Mutations in a minibinder against threonine synthase

An isoleucine on a strand of threonine synthase stood out at the target site, contacted by both a helix and the strand of the starting 68-residue minibinder. All structures and outcomes here were computed from models of the interface, not measured.

Target: MAATASQKYLSSRGGSYGFSFEEVVLKGLASDGGLFIPEQIPSLPADWETKWRNYSFQELAFEILSLYISSSEVPSNDLKDIISRSYGTFRSPDITPLVTLDEQKRLYLLELFCGPTFAFKDVALQFLGNLFEYFLVRRNEGKAGKDRHHLVVIGATSGDTGSAAIYGLRGKKDASVFILHPKGKVSPIQEAQMTTVLDENVHNISIEGMSTFNLVT

Starting binder: MLEILRRIVLRAMRFLEHAQAGIEDDADDADIETEEDREIYEAGRQVGRYIRRILLRQGIERYQVLRL

Modelled complex:
Amino acid sequence: MAATASQKYLSSRGGSYGFSFEEVVLKGLASDGGLFIPEQIPSLPADWETKWRNYSFQELAFEILSLYISSSEVPSNDLKDIISRSYGTFRSPDITPLVTLDEQKRLYLLELFCGPTFAFKDVALQFLGNLFEYFLVRRNEGKAGKDRHHLVVIGATSGDTGSAAIYGLRGKKDASVFILHPKGKVSPIQEAQMTTVLDENVHNISIEGMSTFNLVT
Amino acid sequence: MLEILRRIVLRAMRFLEHAQAGIEDDADDADIETEEDREIYEAGRQVGRYIRRILLRQGIERYQVLRL
């Protein structure tokens, strides 16, 4: 396996480095305001083109994600389980089907709308939500009451990102999601997608008249 | 075009920074130079305190905040 056993992460602003994958996932952004990026960009295995040719989405996801997620942090069977649970919510067994539109012109369509909210961000947020839960369950082993760790996710969004985040995090133990949207600035369909979710850990907050969401032109 | 989008993104990011500070009950001595800065600060802190009350009612005392 070409997985990087000791992959670490650093801030794009250069102020800090050596973070574990779990640390950066649960932290989100570096303290200096930068994005977390991997310290090493792994090479693909030499035989990837032939070996992966007929892989399913989930098999390919495992191979790619294993290059970035150390097996010492997330054992391979656990990563496979996270992938399986993440993409079991999709409307197609292919997850992102590749449809031939015109064989002679070599015209293809990669369908990115098969997730639970029909947004392409479901591909990321379904995985992220299960990844959060995985790490929280592990941190909370043997803990009760106020000793338990809890993740509070906040987002200020007016669209499909909010819906995808809600659906990725709904029902996850020890996590709460608060989506802040400007009143009247989301489509009725997107608003309905967000507001019909009844899970106790999902909070939709409509911000009325606030100029911070006033998108000046 | 890019300048308009940049301002929009920066406003949302600042709002969420203030909301996080309100959730964590941290001092937030943001550099408030304009009425817009003050409005963003006050709105963010208000929402943050509201979220904090929800968490307290649910008995959630040990948490970390992640901004999307």

That isoleucine was Ile154. The binder's C-terminal strand paired with the target backbone from His150 to Ile154, while its two helices covered Ala156, Phe178, Leu180 and Ile205. Below, residues numbered up to 68 belong to the binder unless marked otherwise, and higher numbers belong to the target. Each round modified the working design, the best so far.

Round 1. The combination of E39A, I54V and V65L worsened predicted binding. On the second helix, Ala39 could not keep the glutamate's hydrogen bond to Ser211, while Val54 still reached Phe178. On the strand, Leu65 met Val152 instead of Ile154. Either lost contact may have mattered.

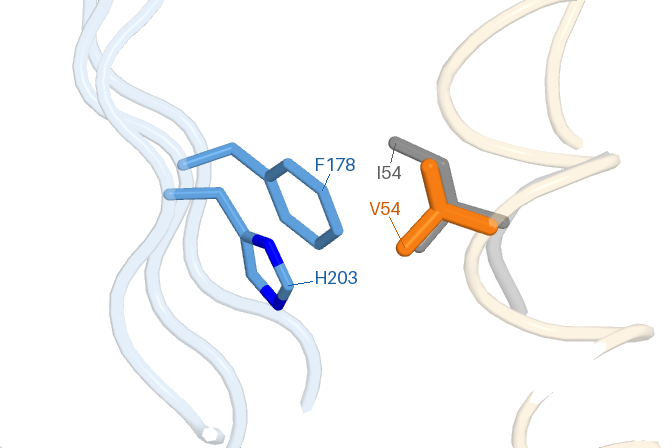
I54V beside target Phe178 and His203, with the old side chain in gray, the new in orange and target residues in blue. Only one of the repeated predictions is pictured each time, with dashes for its possible hydrogen bonds; the discussion ignores those that don't recur across predictions.

Round 2. The Q20S, E39Q, R62G and Q64V variant was predicted to engage the target less strongly. Strand pairing survived, but Gly62 gave up the arginine's hydrogen bond to the Asp147 backbone, and Val64 the glutamine's to the backbone of target Leu26. The Ser211 bond also disappeared, while position 20 remained peripheral. Together, these polar losses plausibly explained the decline.

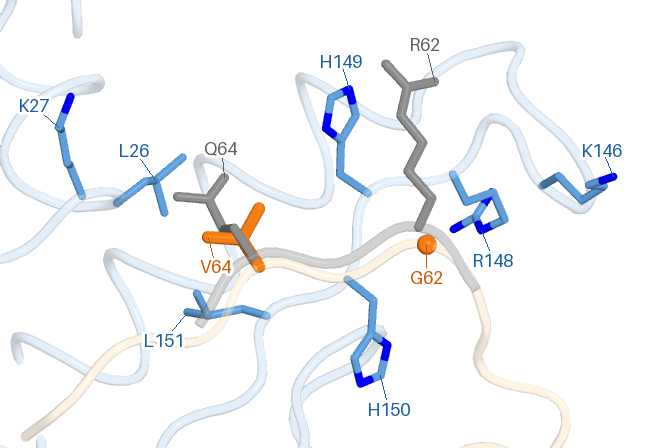
Q64V and R62G with target Leu26, His149 and His150.

Round 3. With F15L, L16A and L66F, the modelled binder held the target more firmly. The larger, aromatic Phe66 kept the strand pairing and the contact with Phe132, trading target Leu26 for Val153. The shortened side chains at 15 and 16 left the target, and the pose shifted, bringing Met1 to Pro182 and Leu2 to Ala156. No mutation could be credited alone, and all three entered the working design.

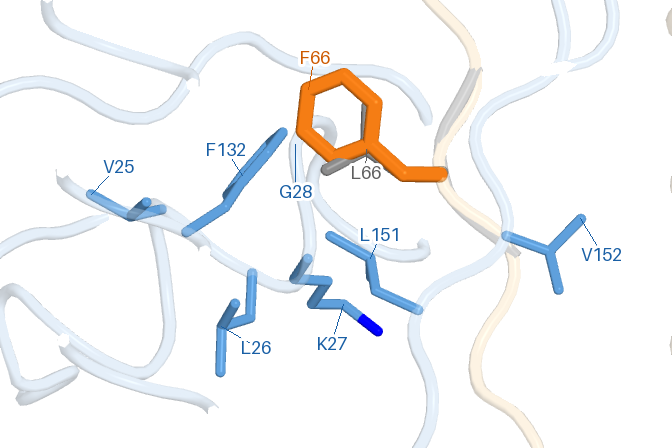
L66F among target Lys27, Gly28, Phe132 and Leu151.

Round 4. When L5V, Y50I and Q64D were made, predicted binding was about equal, and the working design stayed. Val5 preserved most of the leucine's hydrophobic contacts. Ile50 lost the tyrosine's reach to Phe213 and Leu215, and Asp64 kept only backbone pairing. New first-helix contacts with Ile207, Ser158 and Ala156 may have compensated.

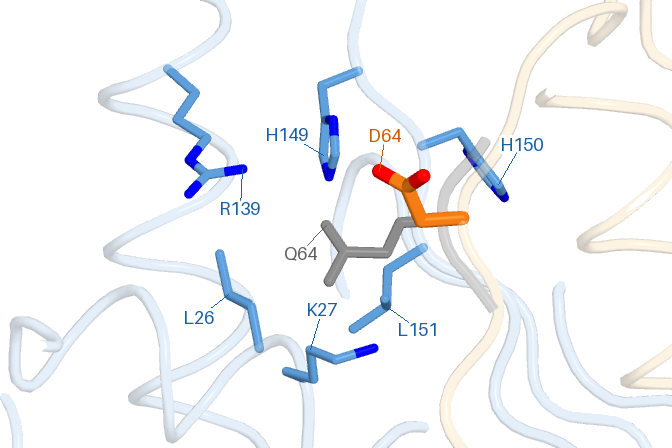
Q64D near target Leu26, His149 and Leu151.

Round 5. Introducing M1Y, V47A and Y50L weakened predicted binding. Tyr1 left Pro182, Ala47 only grazed Leu180, and Leu50 retained Ile205 but not Phe213 or Leu215. Because trimming Tyr50 had just been tolerated, the cost may have come from thinning several hydrophobic contacts at once.

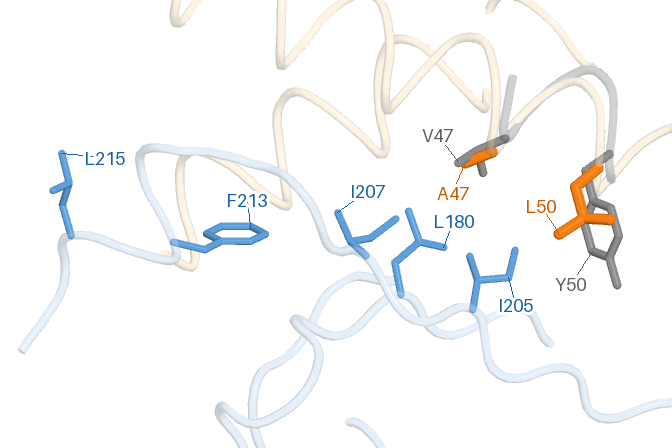
Y50L and V47A facing target Leu180, Ile205 and Phe213.

Round 6. The E39I, I51L and V65R variant engaged the target about as strongly as the working design in the model, and was not retained. Ile39 still met Met210, and Leu51, an isomer of the original residue, still covered Ile154 and Phe178. Arg65 lost the contact with Ile154 at no evident net cost.

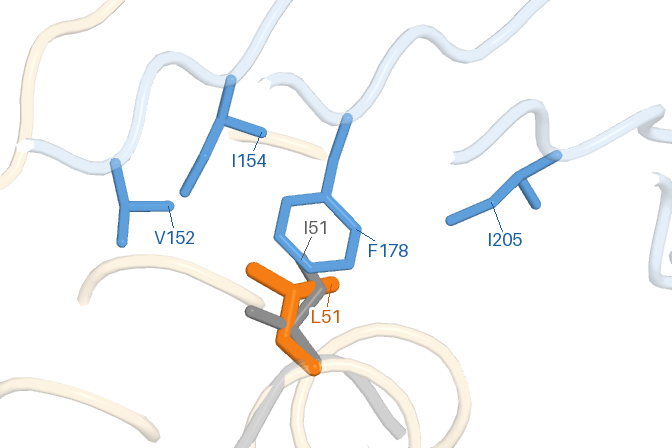
I51L against target Ile154 and Phe178.

Round 7. With L5D, A27P and Y50E, the binder was predicted to hold about as firmly, so the working design stood. Charged Asp5 abandoned the nonpolar patch around Pro182, and Glu50 exchanged its predecessor's hydrophobic partners for Thr217. Pro27 lay in a loop off the interface. Ile4 moved onto Ala156 and Leu180, perhaps substituting for Leu5.

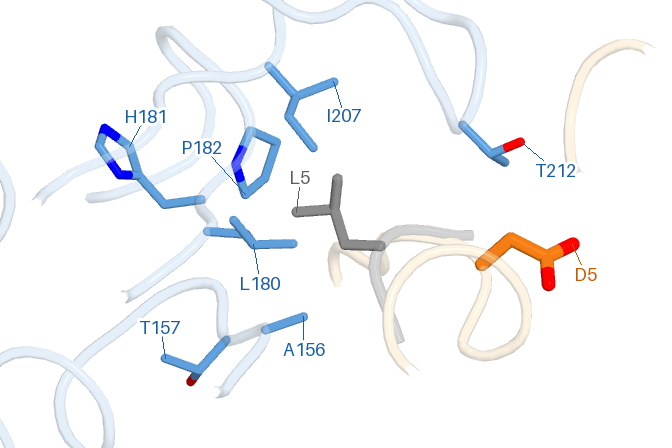
L5D near target Ala156, Pro182 and Ile207.

Round 8. When I54P, L55I and L68W were made, predicted binding was far worse, and no reliable complex emerged. Ile54 and Leu55 had covered Phe178, and Leu68 had rested against Val153 and Ala165. Proline may have disrupted the second helix, or tryptophan may have been too bulky at the terminus.

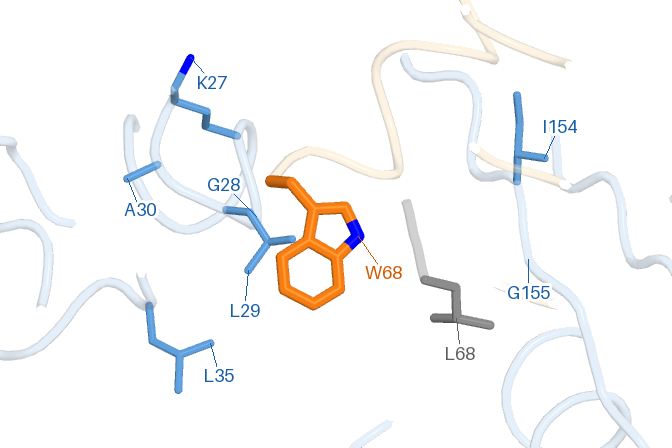
L68W, overlaid on the earlier pose, near target Gly28, Ile154 and Gly155.

Round 9. Combining I51K, I60S and E61Y sharply worsened predicted binding and left the pose uncertain. Lysine put a charge where Ile51 had met Ile154 and Phe178, a probably costly burial. The loop mutations removed the side chains that had contacted His150 and formed a salt bridge with Lys146.

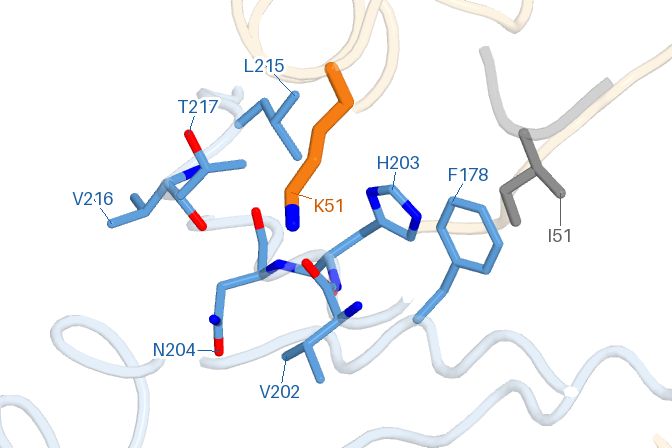
I51K, overlaid on the earlier pose, near target Phe178 and His203.

Round 10. The L55N, V65W and F66M variant was expected to engage the target less strongly. Polar Asn55 largely withdrew from Val152 and Phe178, and Met66 kept Phe132 but lost Leu151 and target Lys27 and Gly28. Trp65 added contact with Val152, apparently too little to offset those losses.

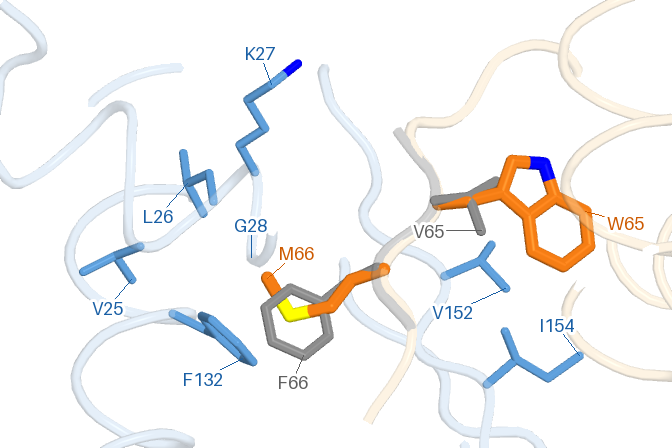
F66M and V65W with target Phe132, Val152 and Ile154.

Round 11. With L5E, L55Y, Q64I and R67V, the modelled hold was far weaker, with no dependable pose. Tyrosine may have crowded the space Leu55 had filled by Val152 and Phe178, and isoleucine could not reproduce the side-chain hydrogen bonds of Gln64. Arg67 had been marginal, and a negative charge at position 5 had already been tolerated.

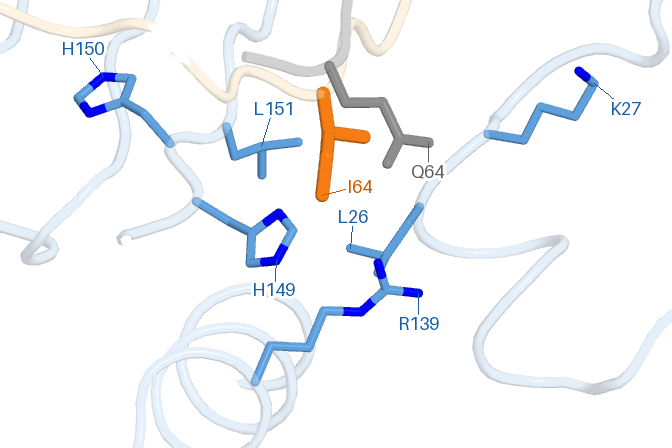
Q64I, overlaid on the earlier pose, near target Leu26 and His149.

Round 12. When L5E, A12R, A16L and Q58R were made, predicted binding improved. The pose shifted again, releasing the N-terminal contacts and leaving Glu5 free. Arg12 hydrogen-bonded to the Ala156 backbone, and the restored Leu16 covered Ile154, Gly155 and Ala156, where both alanines had made no contact. Arg58 bonded to Ser176, replacing a bond to the Glu200 backbone. The longer side chains probably anchored the helices better, and all four mutations were carried forward.

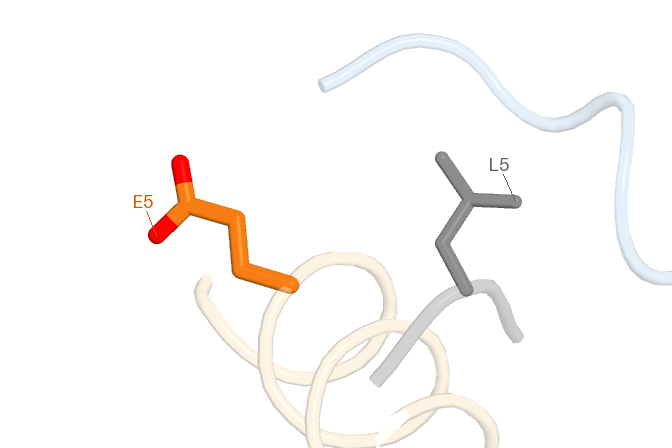
L5E, with the previous binder overlaid on the new pose and no target residue close enough to draw.

Round 13. The set R12I, A43V and L55V reduced predicted binding. Ile12 could not make the arginine's hydrogen bond, and Leu15 and Leu16 lost target contacts, suggesting a displaced first helix. Val43 gained Met210, while Val55 traded Val152 for Phe178.

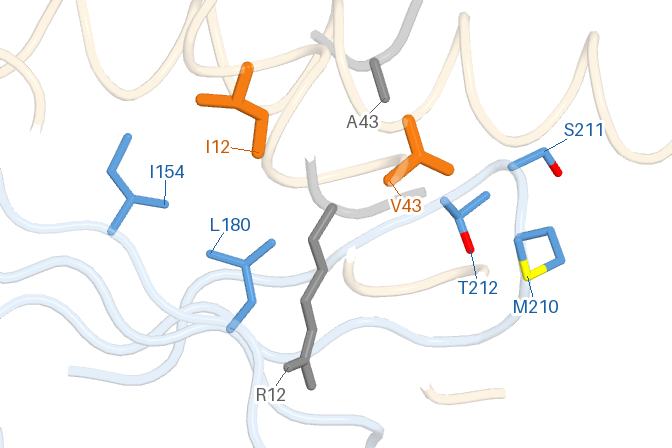
R12I and A43V near target Ile154, Leu180 and Met210, with the previous binder overlaid on the new pose.

Round 14. The I4R, E17K and V47A variant was predicted to engage the target more strongly and became the working design. Arg4 only brushed Asn214 and Thr217, Lys17 made no contact, and Ala47 kept Leu180 but lost Ile205. These changes explained little, and V47A had also appeared in a weaker variant. The gain may have been indirect: Ile8 reached Thr217, and Arg11 and Arg12 hydrogen-bonded to the backbones of Asn214 and Leu215, respectively.

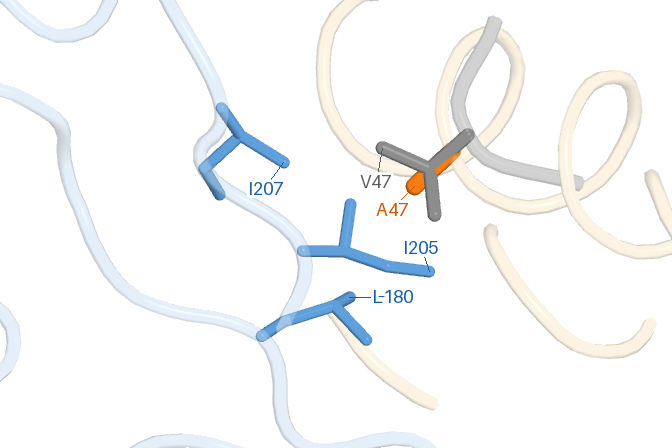
V47A beside target Leu180, Ile205 and Ile207.

Round 15. With R4I, Q20M and R58Q, the modelled binder held the target much less firmly. The shorter Gln58 lost the Ser176 hydrogen bond, Ile4 made no contact, and Met20 stayed peripheral. Ile8 and Arg12 also lost their Thr217 contact and Leu215 bond, so both helices appeared less well anchored.

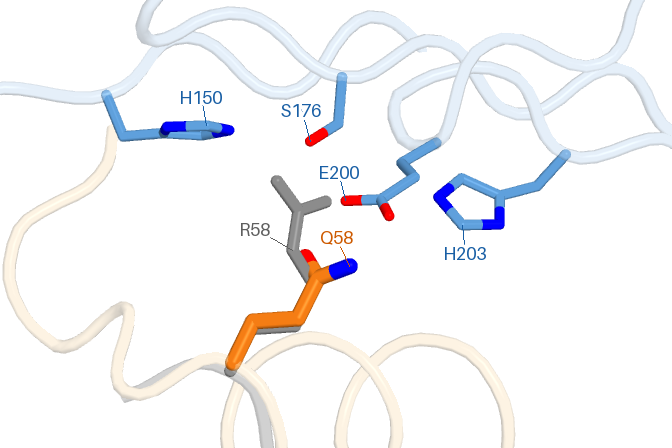
R58Q near target Ser176, Glu200 and His203.

Round 16. When R11E, R12Q, R58Y and V65F were made, predicted binding fell steeply. The hydrogen bonds to Asn214, Leu215 and Ser176 all vanished, consistent with a need for arginine's reach and donor groups. Phe65 met Val152 instead of Ile154.

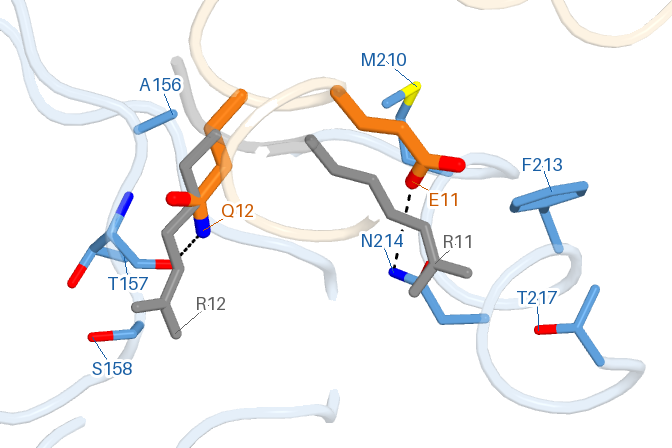
R12Q and R11E near target Ala156, Phe213 and Asn214.

Round 17. Together, R4P, L16F, I54V and L68Y greatly worsened predicted binding. Phe16 added target Leu29, Val54 added His203, and Tyr68 traded Val153 for Leu125 and a hydrogen bond to the Thr161 backbone. Pro4 made no contact, and Ile23 and Ile51 lost Ile154 and Ile205, respectively. This mixed picture did not explain so large a decline.

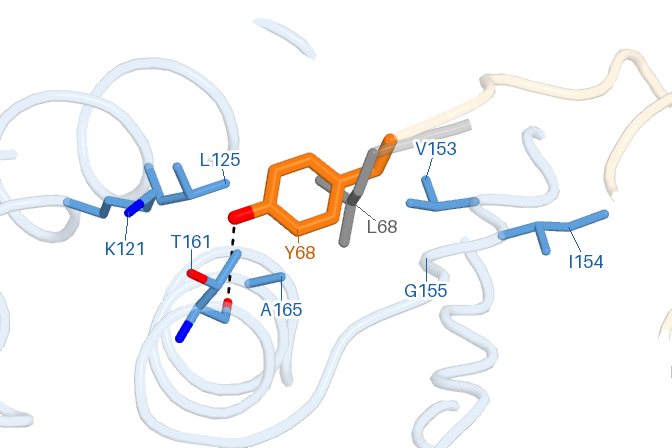
L68Y among target Leu125, Thr161 and Ala165.

Round 18. The L15Q, E36L and F66K variant was predicted to engage far less strongly and could not be placed reliably. Gln15 brought polarity to a position facing Leu180 and Leu215, and Lys66 brought charge to one facing Phe132 and Val153, both probably unfavorable. Leu36 replaced a glutamate that had lain against Phe213.

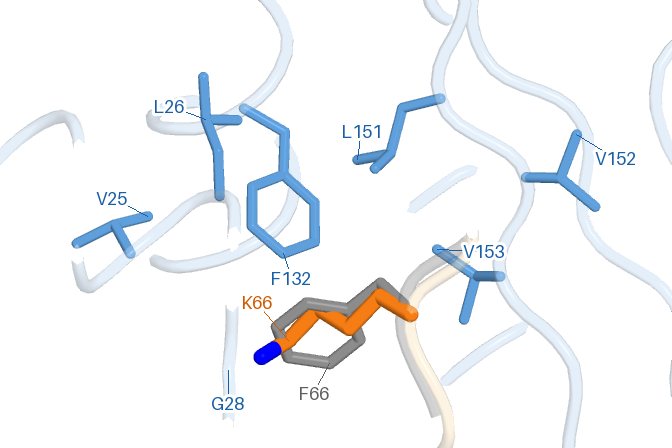
F66K, overlaid on the earlier pose, near target Phe132, Leu151 and Val153.

The best design came from round 14. Its modelled interface was confident, and its predicted binding far exceeded that of the start.

Final binder: MLERERRIVLRRMRLLKHAQAGIEDDADDADIETEEDREIYEAGRQAGRYIRRILLRRGIERYQVFRL

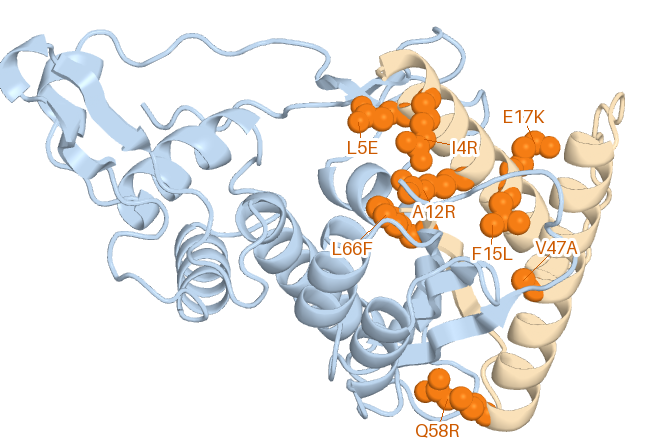
The final complex, with the target in pale blue, the binder in pale orange and side chains differing from the start as orange spheres.

The predictions favored a binder strand, residues 62 to 68, paired with target His150, Val152 and Ile154, with phenylalanine at 66 against Phe132 and leucine at 68 near Ala165. On the helices, they favored aliphatic side chains at 15, 16, 51, 54 and 55, covering target Val152, Ile154, Phe178, Leu180 and Ile205. Around this hydrophobic center, they favored long hydrogen-bond donors: Arg11 and Arg12 for the Asn214 and Leu215 backbones, Arg58 for Ser176, and Arg62 for the Asp147 backbone. Positions 5 and 50 were more permissive.

The predictions argued against lysine at 51 or 66, proline at 54, large aromatics at 68, and replacing Leu55 or those arginines. Because mutations were always made in groups, each single-position preference remained an inference.